# Reshaping a minibinder against a Bacteroidota STAS domain-containing protein

The binder covers a surface of helices and adjoining loops, where hydrophobic side chains lie among charged and polar ones. This surface belongs to a STAS domain-containing protein from Bacteroidota, and the sequence shown may be just one domain of it.

Target sequence: MSVKSKINLKAIPGKGRENKDKEVILILGGELSVENSSQVRDFLLKNLKAFEKFTLRLSDVVAVDLSILQLLQRFIWDAESLKKATMVEFNLSPDIEAFLEKTGFRPLLSLSTNK

Starting minibinder, 85 residues: MTELEKVTLKGKKIVKSPKDLKEFIKESLKFIKAVEEYEEESDEKKSKRKKRKVRRLERKIVKLIDKNPKNKKVNVLMFGLVPLN

Structure prediction before any mutation:
């Protein structure tokens, strides 16, 4: 198998036996780029449907491109239109943060539709 | 939000936009389409070629932002047109 399996997409549902608020932590890491855009799209869509409160957590991100930033932005907008709360957490390298700033996606780093 | 509506209606209604903005919108639409075509492609050789096109268009979009930073405000709006589903 190739090293192209370098993406990490995990959903961690909220604690407790019931998860009454339908909370989830969505972890995205690794090569967040167009080679994996179908997987990221499917992951985001599935979880948008299944849960009501989201923490997007970008951790151990090796790369990011415009195709992935588009998906993240769209997810946040879709959640907002469905009245689903979203928080965003980032731990990104300086090069990736500079790319977000250059392309106009820096607000993703500080934007949350809810606390 | 009216900026996105203005730029997406270029064939029906032209808002007075700088020439650079029109080029940015055109290339951004090409990028969106190129990503769709790449995602739909199952043949390995065609997939590699379509990925190169996506990368080329991405670089062009970034250069257009470098040329006119106002394009980065539109960048986020343009990509909001692409549905998750």
């Amino acid at each position: 198998m190739s090293v192209k399996s370098k993406i990490n997409l995990k959903a961690i549902p909220g604690k407790g036996r019931e998860n009454k608020d339908k909370e989830v932590i969505l972890i995205l890491g690794g090569e967040l780029s167009v080679e994996n855009s179908s997987q990221v799209r499917d992951f985001l869509l599935k979880n948008l449907k299944a849960f009501e409160k989201f923490t997007l957590r970008l951790s151990d991100v090796v790369a990011v491109d415009l195709s992935i930033l588009q998906l993240l932005q769209r997810f946040i907008w879709d959640a907002e239109s469905l009245k689903k709360a979203t928080m965003v957490e980032f731990n990104l390298s300086p090069d990736i943060e500079a790319f977000l700033e250059k392309t106009g996606f820096r607000p993703l780093l500080s934007l949350s539709t809810n606390k | 939000m009216t900026e996105l509506e203005k730029v997406t209606l270029k064939g029906k209604k032209i808002v007075k936009s700088p020439k650079d903005l029109k080029e940015f919108i055109k290339e951004s639409l090409k990028f969106i389409k190129a990503v769709e075509e790449y995602e739909e492609e199952s043949d390995e050789k065609k997939s590699k070629r379509k990925k190169r096109k996506v990368r080329r268009l991405e670089r062009k979009i970034v250069k257009l932002i470098d040329k006119n930073p106002k394009n980065k405000k539109v960048n986020v709006l343009m990509f909001g047109l692409v549905p998750l589903n």

All structures and outcomes here are computed predictions about the interface, untested by experiment. Each mutant is made from the running best, initially the starting design. Residues belong to the binder unless identified as the target's.

## Mutant 1

Q: Ile65, in helix 3, grazes target Lys102 and Thr103. What does p.Ile65Tyr do?

A: Predicted binding is weaker. Tyrosine rests against both residues, but the salt bridge from Asp66 to target Lys102 disappears, as does Val76's contact with target Gly104. The bulky ring may displace its neighbours.

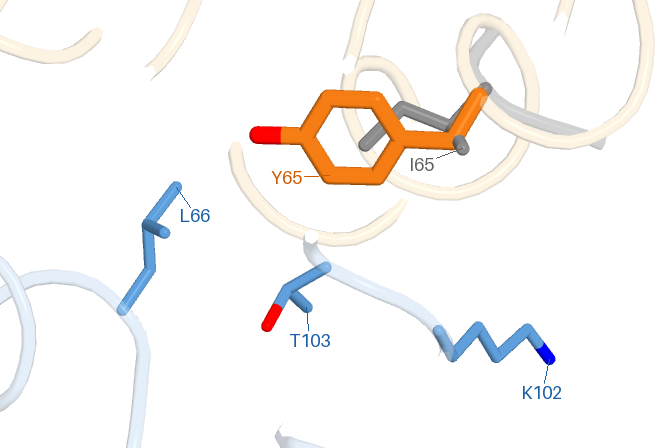
p.Ile65Tyr, with the old side chain gray, the new one orange, and target Leu66, Lys102 and Thr103 blue. Throughout, dashed lines are the polar contacts of just the one model drawn; the text goes by what most predictions agree on, which may be fewer bonds.

## Mutant 2

Q: How does p.Ile65Glu fare at that same lightly touching position?

A: It is expected to hurt. Glutamate meets target Thr103, and contacts with target Trp77 and Arg74 appear elsewhere, but Val76 again leaves target Gly104. Position 65 may prefer a compact, nonpolar side chain.

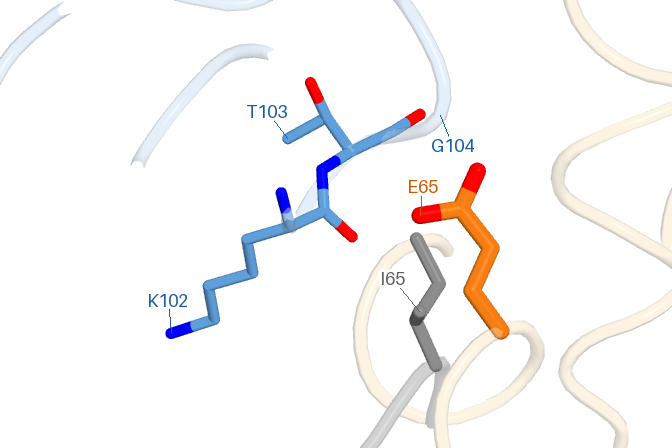
p.Ile65Glu with target Lys102, Thr103 and Gly104.

## Mutant 3

Q: Glu58, in helix 3, lies against target Asp65, a like charge, and Leu66, whose backbone it hydrogen-bonds. What follows from p.Glu58Lys?

A: A large predicted loss, with no reliable placement of the binder. Lysine cannot accept a backbone hydrogen bond, which probably matters more than relieving charge repulsion.

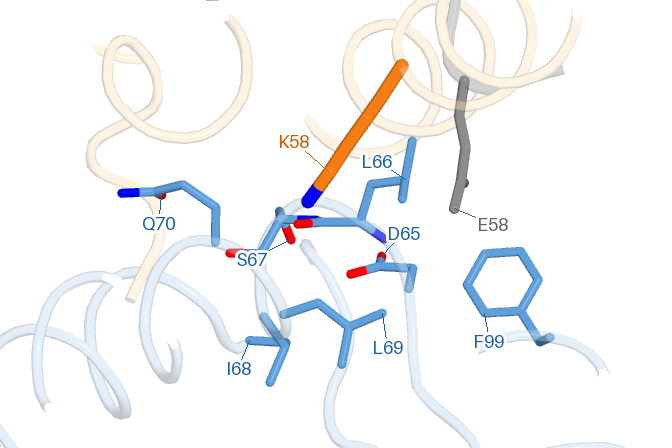
p.Glu58Lys overlaid on the earlier pose, with target Asp65 and Leu66.

## Mutant 4

Q: Arg55, in helix 3, forms salt bridges with target Glu35 and Asp65. What happens with p.Arg55Leu?

A: Predicted affinity is essentially unchanged, and arginine stays. Leucine makes no lasting contact, and Lys51 slips off target Val34. The bridges may barely repay the cost of shedding water.

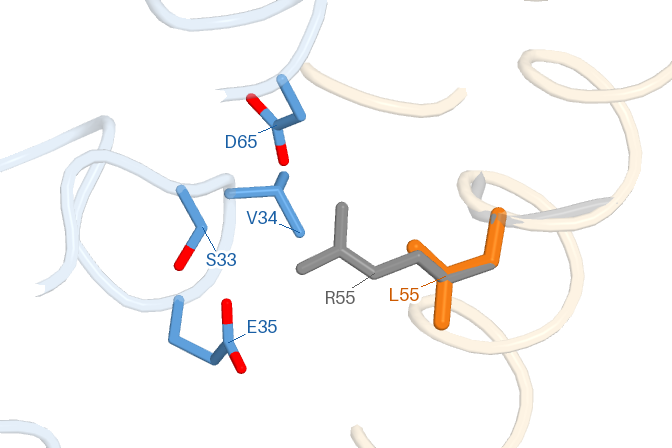
p.Arg55Leu with target Val34, Glu35 and Asp65.

## Mutant 5

Q: Leu81, in helix 4, brushes target Arg74. What is the effect of p.Leu81Asn?

A: Predicted affinity decreases sharply, and the binding arrangement becomes uncertain. So faint a contact does not explain this; leucine may support the binder's own fold.

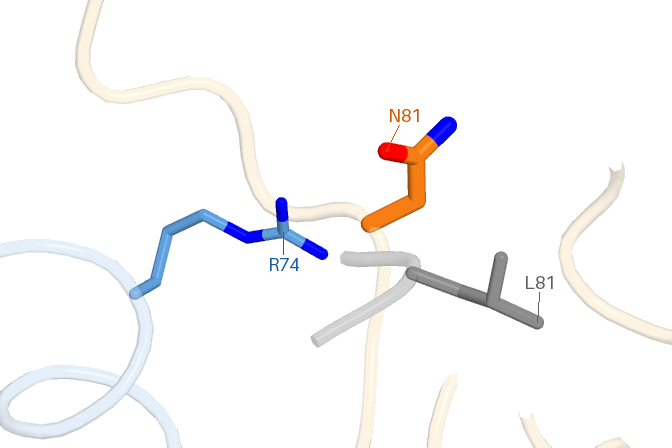
p.Leu81Asn with target Arg74.

## Mutant 6

Q: Glu58 bonds to target Leu66, while Gly80 and Val82 make backbone hydrogen bonds with target Arg74 and Gln70, respectively. What about p.Glu58Lys + p.Gly80Pro + p.Val82Asn?

A: Predicted binding is far weaker, and no convincing complex emerges. Lys58 alone already does this, so the effects of the others remain hidden.

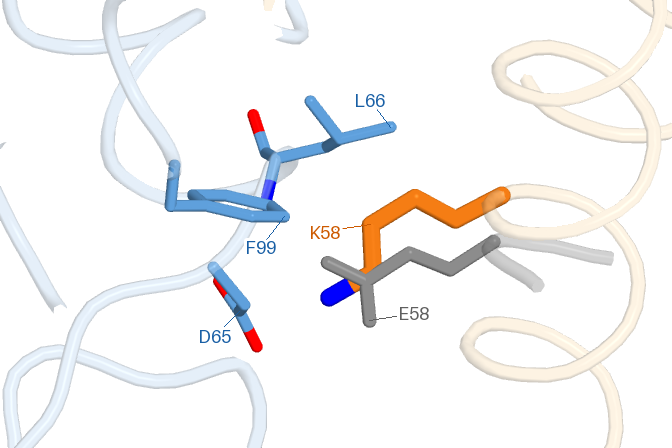
p.Glu58Lys on the earlier pose, with target Asp65, Leu66 and Phe99.

## Mutant 7

Q: What if p.Glu58Phe replaces the acid beside target Asp65 and Leu66 with an aromatic ring?

A: Predicted affinity is much lower, and the binder's position is unresolved. The likely cause is that phenylalanine cannot supply glutamate's hydrogen bond.

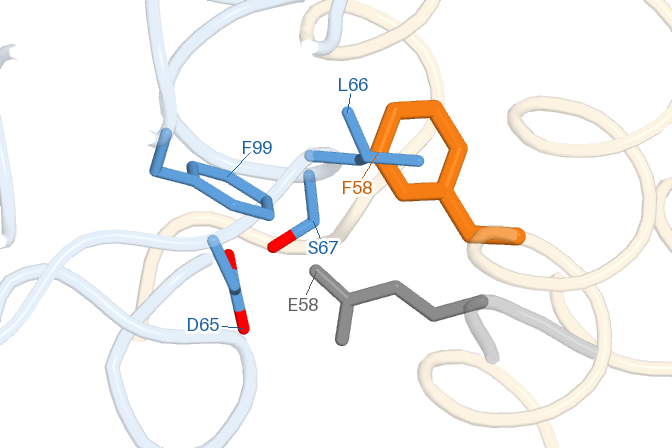
p.Glu58Phe on the earlier pose, with target Asp65, Leu66 and Phe99.

## Mutant 8

Q: And p.Glu58Met, which puts a flexible, neutral chain at that same contact?

A: This brings a large predicted loss, without a dependable docking geometry. Methionine roughly matches glutamate's length, suggesting that the carboxylate is what counts.

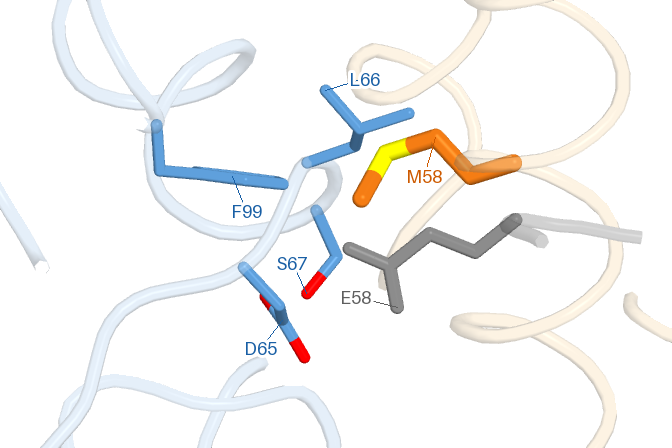
p.Glu58Met on the earlier pose, with target Asp65, Leu66 and Ser67.

## Mutant 9

Q: Tyr38, in helix 2, covers target Val34 and Glu35, and Ile65 grazes target Lys102 and Thr103. Leu84, in the tail, nestles among target Leu44, Leu45, Arg74 and Phe75. How does p.Tyr38Leu + p.Ile65Tyr + p.Leu84Ser fare?

A: It is expected to hurt greatly. No trustworthy pose results. Serine would plausibly leave the hydrophobic patch unfilled, though all three substitutions may contribute.

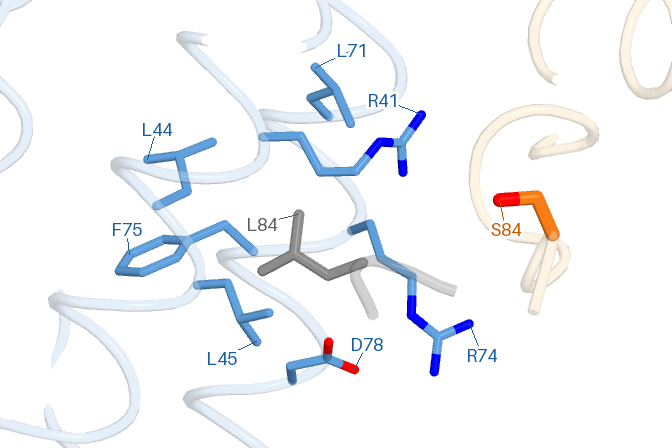
p.Leu84Ser on the earlier pose, with target Leu44, Leu45 and Phe75.

## Mutant 10

Q: Val76, in helix 4, touches target Gly104 and Phe105, Leu84 fills its patch, and terminal Asn85 meets target Leu45. What comes of p.Val76Ile + p.Leu84Ala + p.Asn85Thr?

A: Predicted affinity decreases. Ile76 only skims target Trp77 and Gly104, Ala84 scarcely reaches target Arg74, and Thr85 holds nothing steadily. Asp66 also loses its salt bridge. Thinner packing is a likely cause.

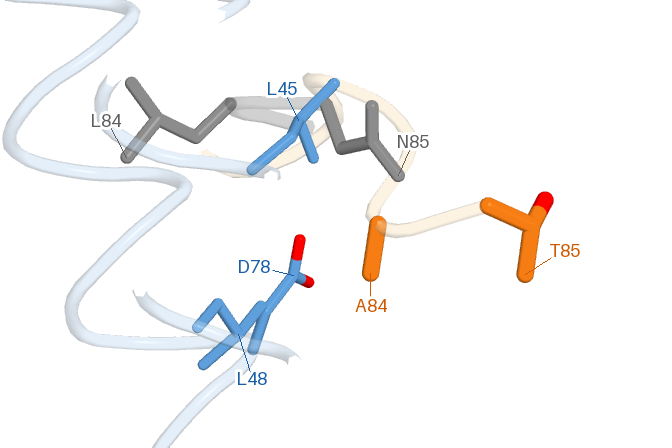
p.Leu84Ala + p.Asn85Thr, the old binder overlaid on the new pose, with target Leu45, Leu48 and Asp78.

## Mutant 11

Q: Glu39, in helix 2, hydrogen-bonds target Ser37 and pairs with target Arg41. Glu58 holds target Leu66, and Leu81 brushes target Arg74. What does p.Glu39Asp + p.Glu58Arg + p.Leu81Met do?

A: Predicted binding is much weaker, with no clear bound arrangement. Losing Glu58 could suffice, so the two conservative substitutions cannot be judged.

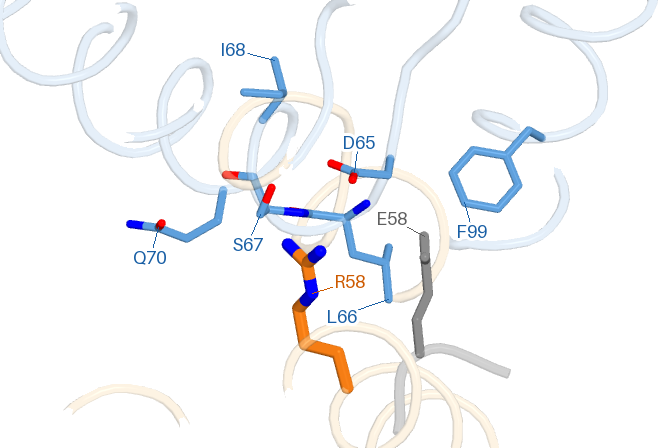
p.Glu58Arg on the earlier pose, with target Asp65, Leu66 and Gln70.

## Mutant 12

Q: Val54, in helix 3, rests on target Val34, Leu81 lies by target Arg74, and Leu84 occupies its hydrophobic patch. What follows p.Val54Glu + p.Leu81Glu + p.Leu84Phe?

A: The predicted loss is large, and the complex cannot be modelled with confidence. New charges at nonpolar positions or the larger ring could be responsible.

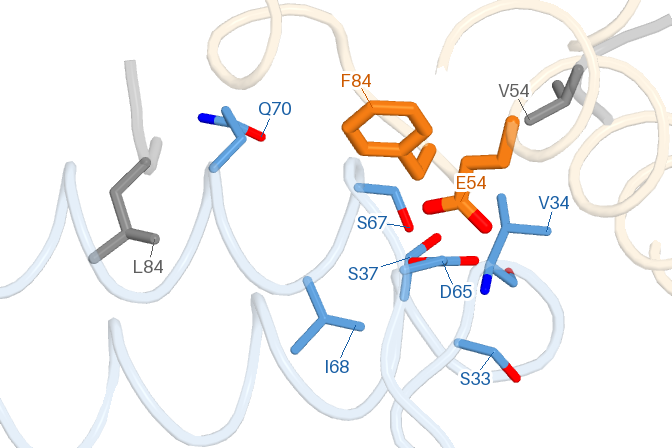
p.Val54Glu + p.Leu84Phe on the earlier pose, with target Val34, Ser37 and Ser67.

## Mutant 13

Q: Leu77, in helix 4, lightly contacts target Trp77. How does p.Leu77Thr compare?

A: Predicted affinity is lower. Threonine grazes target Gln73 and Trp77, while Pro83 loses its backbone hydrogen bond to target Arg41. A poorer helix former here may shift the tail.

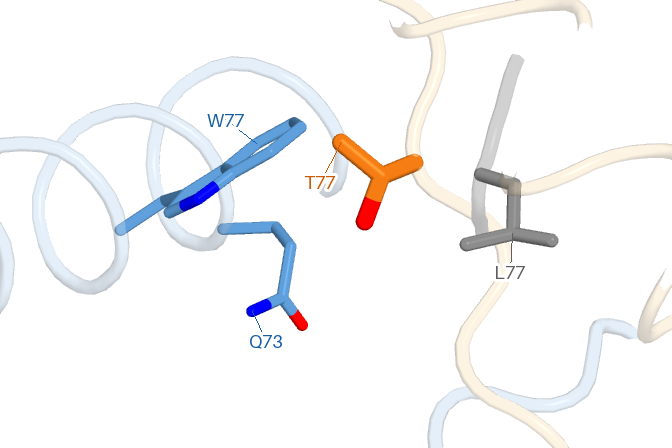
p.Leu77Thr with target Gln73 and Trp77.

## Mutant 14

Q: Val35, in helix 2, sits against target Val34 and Ser67, Glu58 against target Leu66, and Leu84 against target Leu44 and Leu45. What about p.Val35Leu + p.Glu58Tyr + p.Leu84Lys?

A: Predicted affinity decreases steeply, and the binder docks differently. Leu35 meets target Glu35, Tyr58 hydrogen-bonds target Gln70 and the target's Ser67 backbone, and Lys84 just reaches target Arg74. These contacts apparently cannot replace the originals.

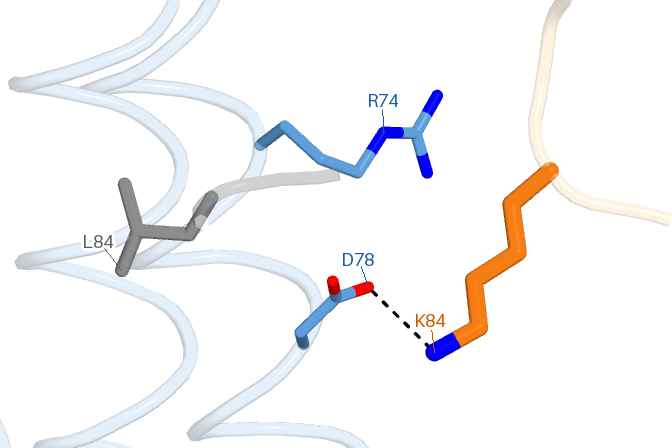
p.Leu84Lys, the old binder overlaid on the new pose, with target Arg74 and Asp78.

## Mutant 15

Q: Glu58, Gly80 and Leu84 hydrogen-bond target Leu66, Arg74 and Arg41, respectively. What results from p.Glu58Pro + p.Gly80Tyr + p.Leu84Gln?

A: A large predicted loss, leaving no credible pose. Proline removes the carboxylate and may distort helix 3, while glutamine probably suits the hydrophobic patch poorly. Their shares cannot be separated.

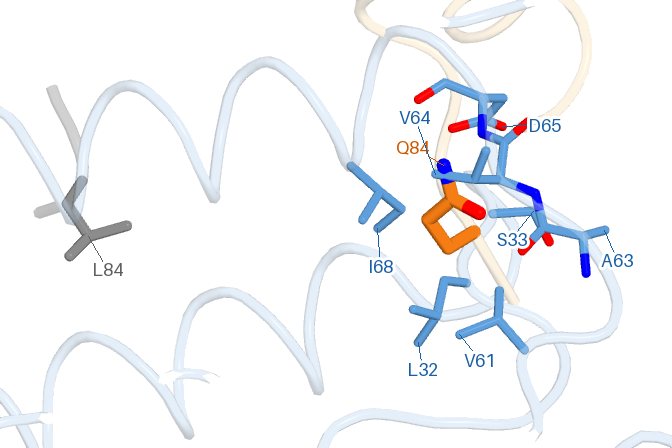
p.Leu84Gln on the earlier pose, with target Leu32, Val64 and Asp65.

## Mutant 16

Q: Val7, in helix 1, has no stable target contact. In helix 4, Asn75 hydrogen-bonds the backbone of target Thr103, and Gly80 bonds to target Arg74. What does p.Val7Ile + p.Asn75Ala + p.Gly80Arg do?

A: Predicted binding is far stronger, making this the running best. Arg80 keeps the backbone bond and lies against target Trp77, Ala75 skims target Thr103, and Ile7 stays unengaged. Val76 trades its contact with target Gly104 for a backbone hydrogen bond to target Gln73. Arginine suits an aromatic face, and both helix 4 substitutions may steady that helix, but none of the three is tested alone.

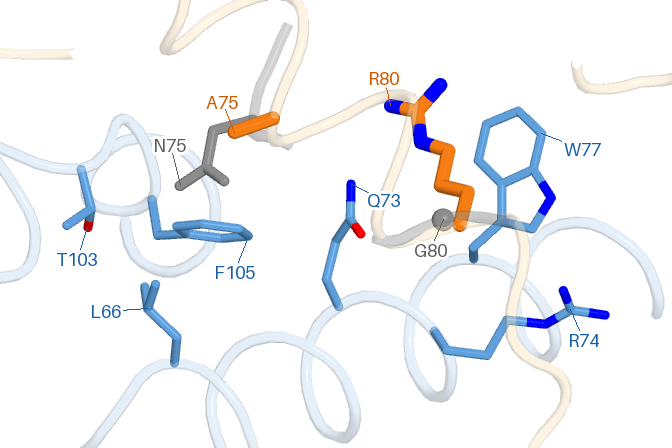
p.Asn75Ala + p.Gly80Arg with target Arg74, Trp77 and Thr103.

## Mutant 17

Q: Glu58 still bonds to the backbone of target Leu66. How does p.Glu58Phe fare in the new running best?

A: Predicted affinity is far lower. The ring contacts target Asp65, Leu66 and Phe99, but Arg55 loses its bridge to target Asp65, and Val76 its bond to target Gln73 and contact with target Phe105. Packing seems a poor substitute for glutamate's hydrogen bond.

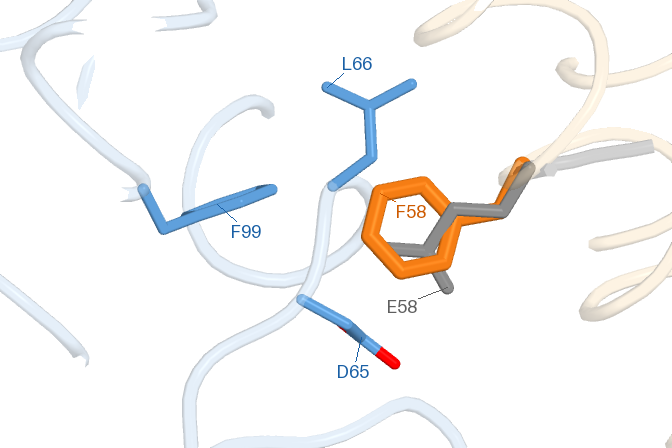
p.Glu58Phe with target Asp65, Leu66 and Phe99.

## Mutant 18

Q: Phe79, in helix 4, presses against target Leu66, Gln70 and Phe105, with a backbone hydrogen bond to that glutamine. What happens with p.Phe79Ala?

A: Predicted affinity increases, and the substitution is carried forward. Alanine fits against target Gln70 and Gln73, Phe31 reaches target Gln70, and Lys72 leaves target Thr103 for a salt bridge and hydrogen bond with target Glu101. Val76 and Val82 lose backbone bonds to target Gln73 and Gln70, respectively. Removing the ring may let the surfaces settle together more comfortably.

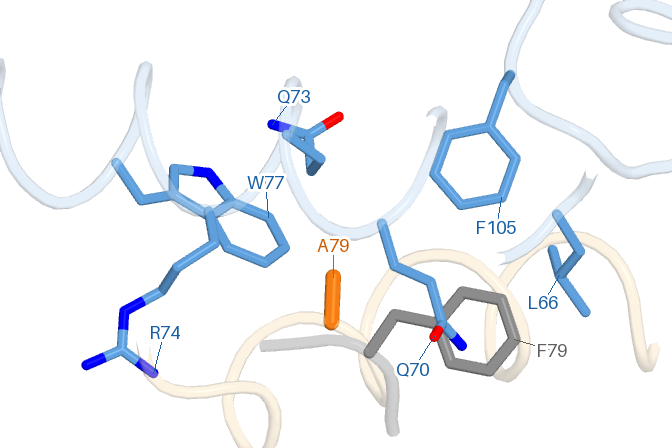
p.Phe79Ala with target Leu66, Gln70, Gln73 and Phe105.

## Mutant 19

Q: Val82, in the tail, touches target Gln70 and makes a backbone hydrogen bond with target Arg74. What does p.Val82Asn change?

A: Predicted binding is about the same, so valine stays. Asparagine hydrogen-bonds target Arg41 and Gln70, perhaps merely offsetting the contacts given up.

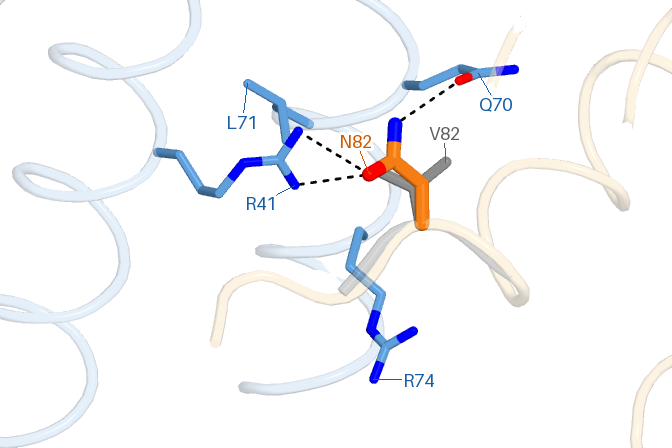
p.Val82Asn with target Arg41, Gln70 and Arg74.

## The final design

The overall best is mutant 18, carrying p.Val7Ile + p.Asn75Ala + p.Phe79Ala + p.Gly80Arg, a large predicted gain over the start.

Final sequence: MTELEKITLKGKKIVKSPKDLKEFIKESLKFIKAVEEYEEESDEKKSKRKKRKVRRLERKIVKLIDKNPKNKKVAVLMARLVPLN

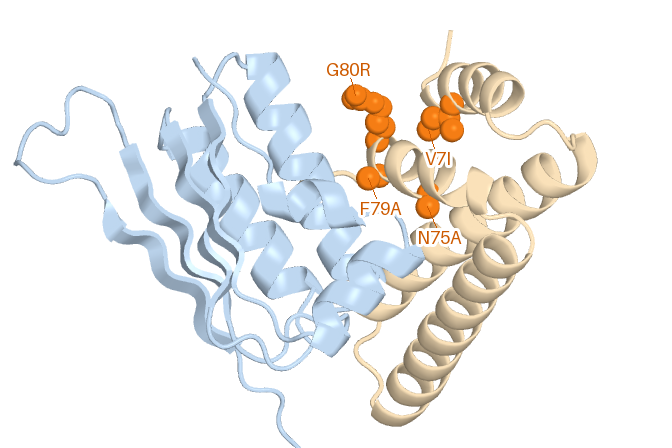
The final complex, target pale blue and binder pale orange, with side chains that differ from the start as orange spheres.

## What this target wants

The predictions most clearly favor glutamate at binder position 58, bonded to the backbone of target Leu66 despite the nearby negative charge. They also appear to favor Leu84 against target Leu44, Leu45 and Phe75, though it is only ever changed alongside other residues. In helix 4 they prefer small Ala79, leucines at 77 and 81, and Ala75 with Arg80, a pair tested only together with Ile7.

In the final model, Phe31, Val35, Tyr38, Val54 and Ile61 provide hydrophobic cover for target Val34 and Leu66, while Glu39 and Lys72 pair with target Arg41 and Glu101, respectively. Positions 55 and 82 each tolerate the replacement tried alone.

The predictions argue against replacing Glu58, putting tyrosine or glutamate at 65, or making the leucines at 77, 81 and 84 polar.